Side-chain substitutions in a minibinder against POP5

The starting design is a 92-residue minibinder that lays two helices against ribonuclease P/MRP protein subunit POP5 from Tylenchoidea. Every structure and binding effect described here is computed, not measured.

Target sequence: MVKLKKRYLLIELQFVDDRKDAFITGSDIYHSIFDQVGHLHGDYGVGAIKGSLQVKVRDPSTNTAVIRIGSNERSFVSTAIPFILTIGKCRCTLQLLFEGSSIRTVERFLLRSNLNMLYTKLRVAENEEEKSSLRAAIRSITGTKVAHIRF

Starting binder sequence: SKAFLANQGRFLGEMYIEAKENGDAAEMEEVAEAFLDTRENYKDDPDFAHFVIAAKELPKEVIEEAVEDIRELAKKFPEKREELLRAARELQ

Folding the sequences together gives this model.
């Protein structure tokens, strides 16, 4: 008997008209993915994902969402995502930022992404007050026990 | 960093809410374990309360452990004592 395994996909919403105040729900994302899988993979694809496709987190503040899908049917979703051009009533595309097998791997990716952003900001910072603030933020994150972080 | 900790707390809090709405007990437990692991890494950070506040929808028994950490931080950082004790009261 095949053991049930899952994948978490971290996706970023990219608005064509740069309208970040658009109200896109997890349900809107779900239906856009569901419909696109139907277009690309037919009834078989839709049937495969129906029981396991979930939008777990919708974070408007970062324009991201986290979806869960069974490992065996994951590719129906991942291949459909690049072809999505409209979500809800908005012209909006999705970019897959990260795929992980557990909540902790997604959490670690978010930590690493934040660190990379801080180092990037530090690299281009010209104000010494800003540099000092960025160094303090980086020390705060890296100075704690982070033995579980895998890059 | 208070933005980073708030973001991590929000991620876990929203994961928990969704798992609960779907009746997924295994995922609820996984989220709680991730919360406790992150707590161990950051419980000494003066901005730790922002993580706990953002994840407040997790079970009371899980949150209460982190509230005690906030009270300990109030002893370590007198300049933040009132802020931290207020956060601890609001989480109770």

The binder's first helix sets Phe4, Phe11 and Met15 against a largely nonpolar surface formed by target helices and strands. Its second helix presents acidic side chains to the target's Lys6, Lys56, Arg68 and Arg104. Each variant makes one substitution in the incumbent, the best binder so far, which at first is the starting design.

Is V31K bad news for binding? Yes, predicted binding suffers badly. The binder's Val31, in the second helix, only grazes target Ile103, yet with lysine there the binder cannot be placed reliably. A long, charged side chain probably fits poorly beside this nonpolar spot.

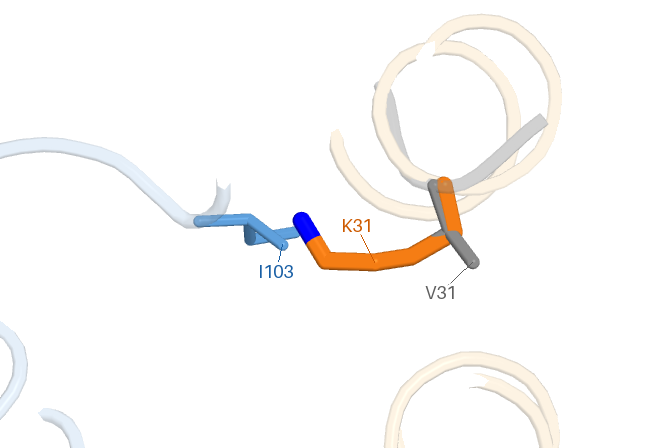
V31K is overlaid on the earlier pose near target Ile103, with the old side chain gray, the new one orange and the target residue blue. These views use one predicted model apiece and draw its polar contacts as dashes; the description keeps to bonds found in a majority of the models.

Would K2S leave the binder holding the target any differently from the incumbent? No, predicted binding is essentially the same. Neither lysine nor serine at this first-helix position makes a lasting contact with the target, so the lost charge seems to matter little. The incumbent keeps Lys2.

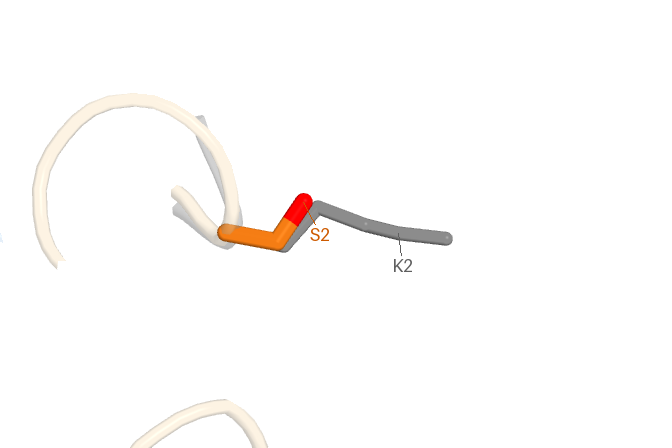
K2S is shown with no target residue close enough to draw.

Is it true that F4W would leave binding unaffected? No, binding is predicted to drop sharply. In the first helix, the binder's Phe4 rests against target Leu111, Asn114 and Ile141, whereas the tryptophan variant yields no trustworthy arrangement of the complex. The larger double ring may need more room than this site offers.

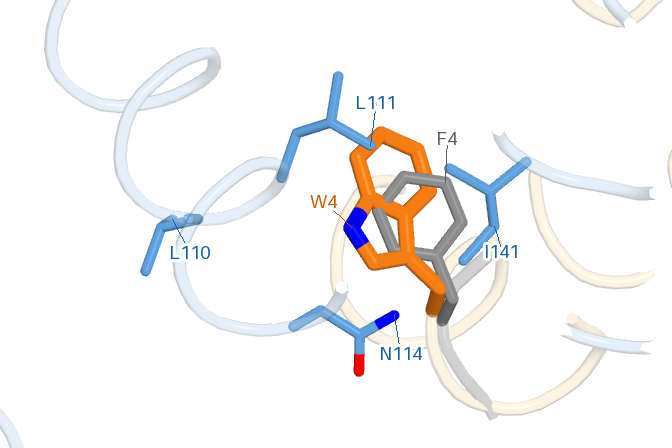
F4W is overlaid on the earlier pose among target Leu110, Leu111, Asn114 and Ile141.

Does S1N impair binding? Yes, modelled binding is weaker. Ser1, at the binder's tip, touches target Ala137 and hydrogen-bonds through its backbone to target Ser140. Asparagine bonds to target Asn114 instead, and the binder shifts. Its Asn7 gains a hydrogen bond to target Asp59, but its Arg10 loses both Asp59 and Ser61, apparently a poor exchange.

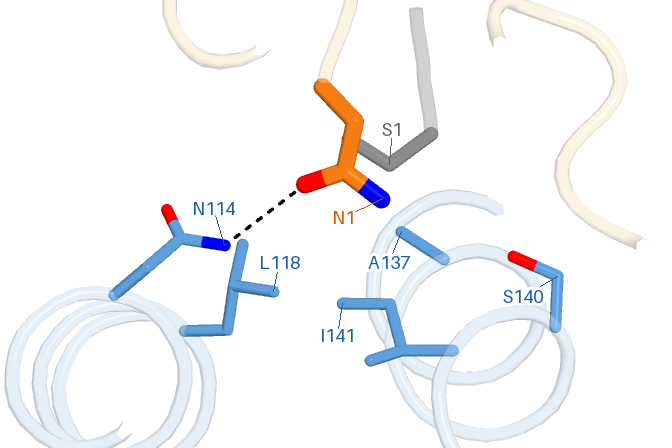
S1N is shown with target Asn114, Ala137, Ser140 and Ile141.

Does M15L spell trouble for binding? Yes, predicted binding falls a long way. From the first helix, the binder's Met15 reaches target Tyr8, Lys56, Val57 and Ile103. Leucine keeps only Ile103, the binder shifts, and its Arg10 again loses its partners. Methionine's long, flexible chain probably spans this patch in a way that branched leucine cannot.

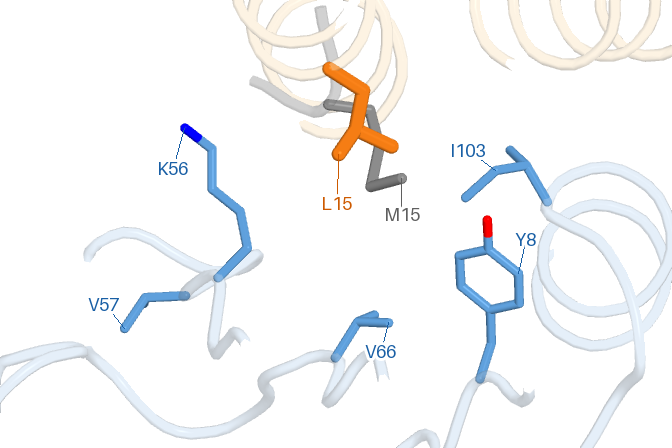
M15L is shown with target Tyr8, Lys56, Val57, Val66 and Ile103.

Would D37Y change how strongly the binder holds the target? Yes, it is expected to hold more weakly. The binder's Asp37, in the second helix, forms a salt bridge with target Arg104. Tyrosine instead lies against target Glu107 and Arg108, hydrogen-bonding to the latter. The binder shifts, perhaps to accommodate the ring, and its Arg10 parts from target Asp59 and Ser61.

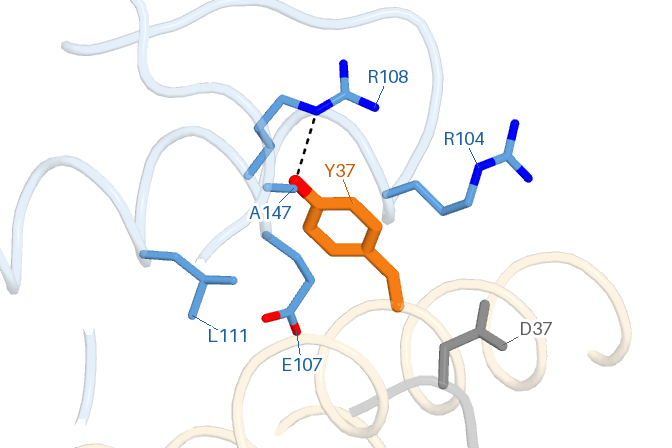
D37Y is shown with target Arg104, Glu107, Arg108 and Leu111.

Is it true that E18S would leave binding unaffected? No, predicted binding rises greatly. In the first helix, the binder's Glu18 leans on target Lys56 without forming a salt bridge. Serine keeps that contact and adds a hydrogen bond, which suggests that a short hydroxyl group is better placed here than a long acid. This variant becomes the incumbent.

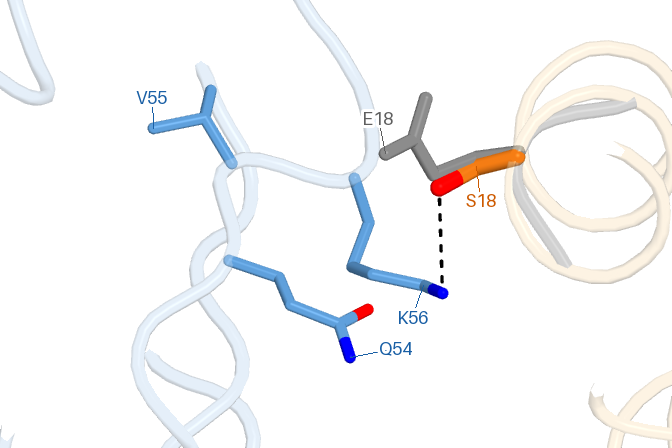
E18S is shown with target Gln54, Val55 and Lys56.

Does A34Q impair binding? No, computed binding is left about as it is. The binder's Ala34, in the second helix, brushes target Ile103, Arg104 and Glu107. Glutamine presses against the last two and hydrogen-bonds to Glu107, but the binder's Glu30 loses its bond to the backbone of Ile103. Gains and losses may cancel, and the substitution is not kept.

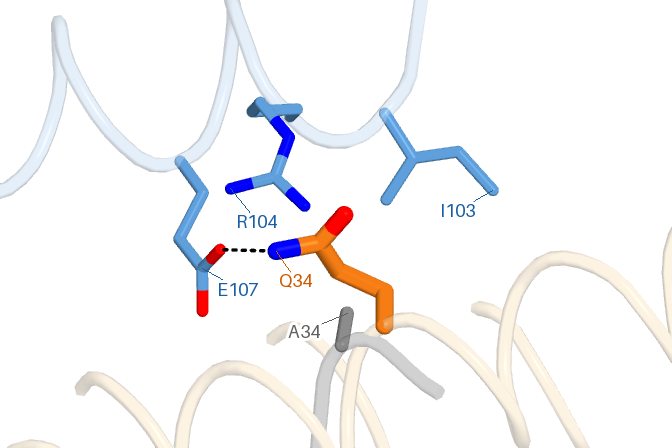
A34Q is shown with target Ile103, Arg104 and Glu107.

Is A19Q bad news for binding? Yes, predicted binding suffers heavily. The binder's Ala19, in the first helix, scarcely meets target Lys56. Glutamine hydrogen-bonds to that lysine, while the binder's Glu30 loses its salt bridge to target Lys6. Crowding around Lys56 is possible, but the contacts do not readily explain so large a loss.

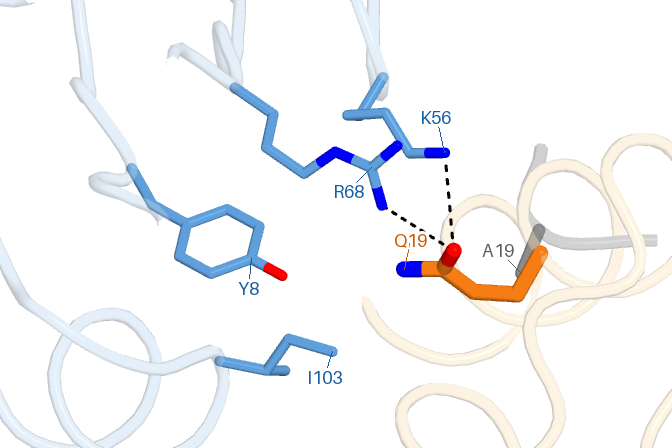
A19Q is shown with target Tyr8, Lys56, Arg68 and Ile103.

Would the F4M variant bind any differently from the incumbent? Yes, it is predicted to bind more weakly. Methionine meets target Leu111, Asn114 and Ile141 just as the binder's Phe4 does, so the contacts alone give no reason. Taken with the tryptophan result, this suggests a site suited to a flat ring of phenylalanine's size.

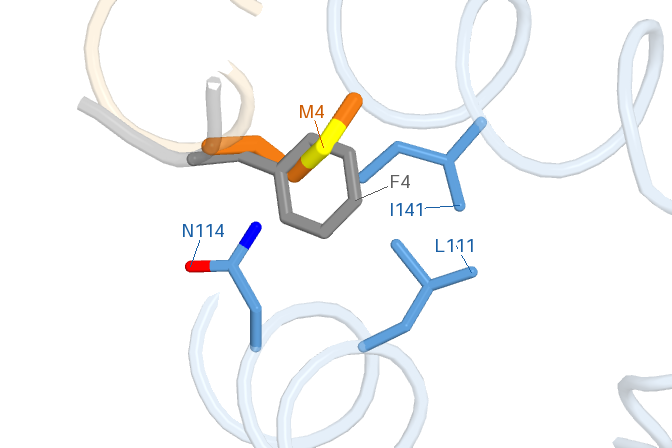
F4M is shown with target Leu111, Asn114 and Ile141.

Is it true that A32R would leave binding unaffected? Yes, modelled binding is essentially unchanged. Although this position lies in the binder's second helix, neither alanine nor arginine engages the target steadily, which probably explains why the added bulk and charge are tolerated. The incumbent keeps Ala32.

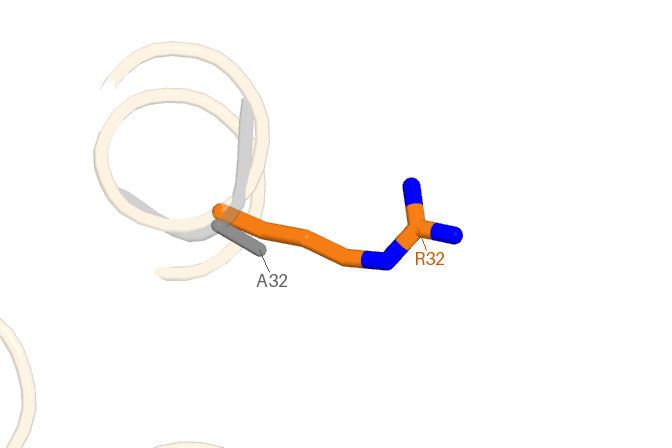
A32R is shown with no target residue near enough to draw.

Does E27W impair binding? Yes, predicted binding is severely impaired. From the second helix, the binder's Glu27 hydrogen-bonds to target Tyr8 and forms salt bridges with target Lys56 and Arg68. Bulky, uncharged tryptophan cannot reproduce that network. The binder adopts a different pose, with Trp27 against target Arg104, Thr105 and Arg108, so the glutamate appears to help fix its orientation.

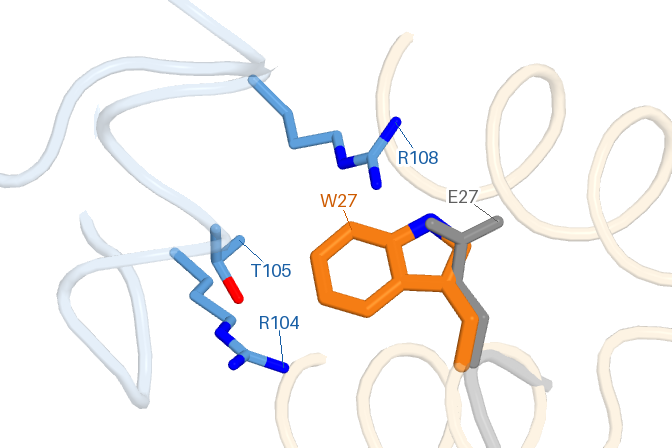
E27W is shown with target Arg104, Thr105 and Arg108, the old binder overlaid on the new pose.

Does E30R spell trouble for binding? Yes, binding is expected to be far weaker. The binder's Glu30, in the second helix, pairs with target Lys6 and rests on target Ile103, accepting a hydrogen bond from its backbone. With arginine, no dependable pose emerges. Reversing the charge probably repels Lys6 as well as removing the side chain's acceptor.

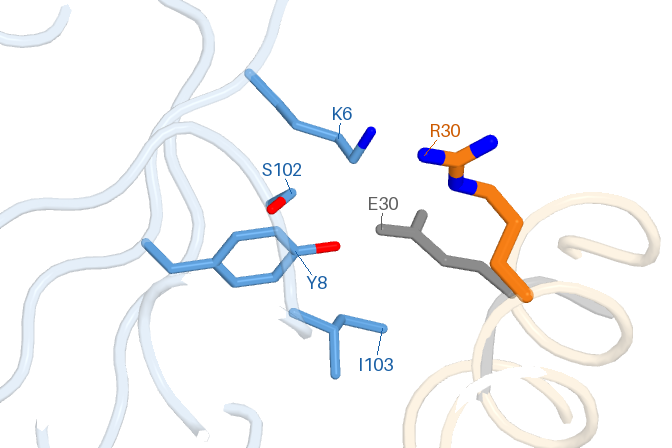
E30R is overlaid on the earlier pose near target Lys6, Tyr8, Ser102 and Ile103.

Would E14V make any difference to the binder's hold? Yes, the predicted hold is weaker. Glutamate and valine both touch target Val57 from this first-helix position, but contacts lapse elsewhere: the binder's Phe4, Arg10 and Phe11 lose target Asn114, Ser61 and Val66, respectively. Valine branches close to the backbone and suits helices less well, so it may disturb how this one sits.

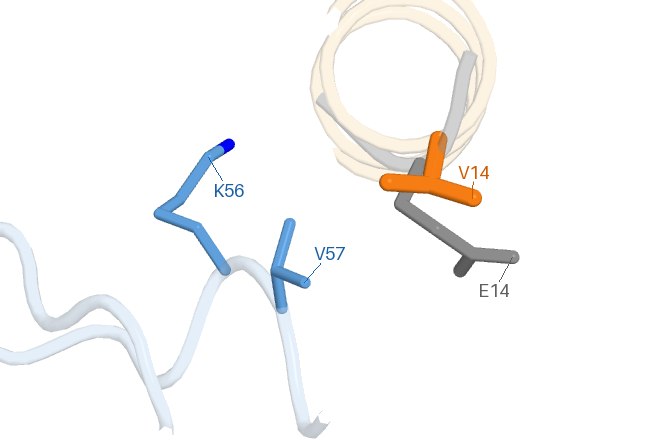
E14V is shown with target Lys56 and Val57.

Is it true that D37L would leave binding unaffected? No, predicted binding rises. In the incumbent, Asp37 now only skims target Arg104, whereas leucine nestles against target Arg108 and Leu111. The binder's Phe4 and Gln8 gain target Leu110, though Phe4 and Phe11 give up other contacts. Leucine may supply nonpolar contact without tyrosine's bulk, although tyrosine was tried in a design with a salt bridge still to lose. D37L joins E18S in the incumbent.

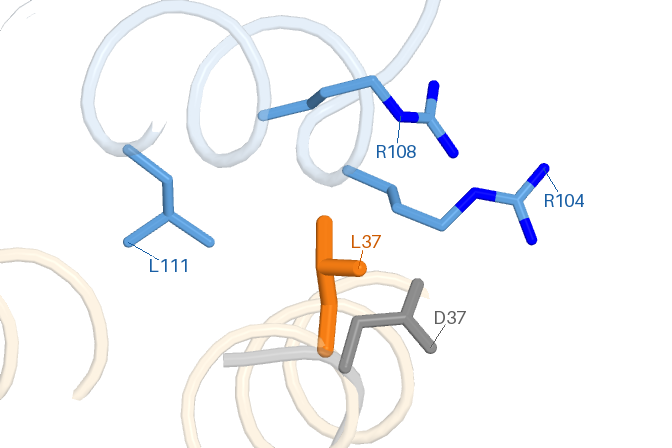
D37L is shown with target Arg104, Arg108 and Leu111, the old binder overlaid on the new pose.

Does Q8R impair binding? No, computed binding stays about the same. In the first helix, the binder's Gln8 hydrogen-bonds to target Glu107 and touches target Leu110. Arginine keeps both partners and forms a salt bridge with Glu107, but the binder's Phe4 loses Leu110 and its Phe11 loses target Val106. The trade seems even, and Gln8 stays.

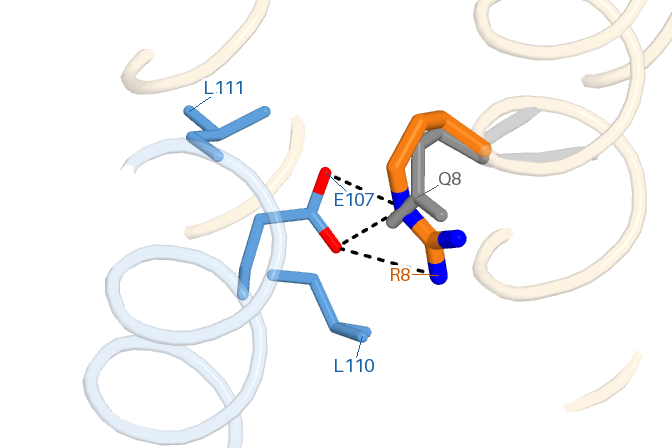
Q8R is shown with target Glu107, Leu110 and Leu111.

The best design overall carries E18S and D37L. Its interface is modelled with confidence, and it is predicted to bind far better than the starting design.

Final binder sequence: SKAFLANQGRFLGEMYISAKENGDAAEMEEVAEAFLLTRENYKDDPDFAHFVIAAKELPKEVIEEAVEDIRELAKKFPEKREELLRAARELQ

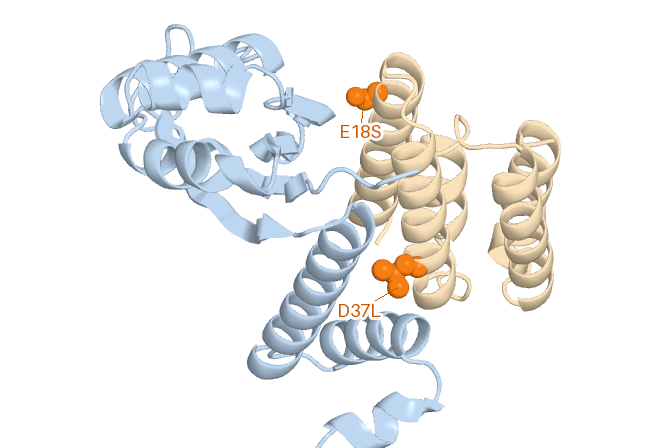
The final complex shows the target in pale blue and the binder in pale orange, with the E18S and D37L side chains as orange spheres.

Against this target, the predictions favor a closely fitted nonpolar center: binder Phe4 against target Leu110 and Leu111, Phe11 against target Val57, Val66, Val106 and Leu110, and flexible Met15 reaching from target Lys56 to Ile103. Beside it they favor acids on the binder, with Glu27 facing target Tyr8, Lys56 and Arg68, and Glu30 at the backbone of target Ile103. Binder position 18 does better with a small hydrogen-bonding side chain, and position 37 with a medium-sized aliphatic one. The link from binder Arg10 to target Asp59 and Ser61 seems worth preserving, though no variant tests it directly.

The predictions disfavor replacing the binder's Phe4 or Met15 even with similar side chains, putting valine at 14, glutamine at 19 or lysine at 31, placing large aromatics at 27 or 37, and reversing the charge at 30. An added hydrogen bond or salt bridge does not by itself ensure better predicted binding, particularly when other contacts give way.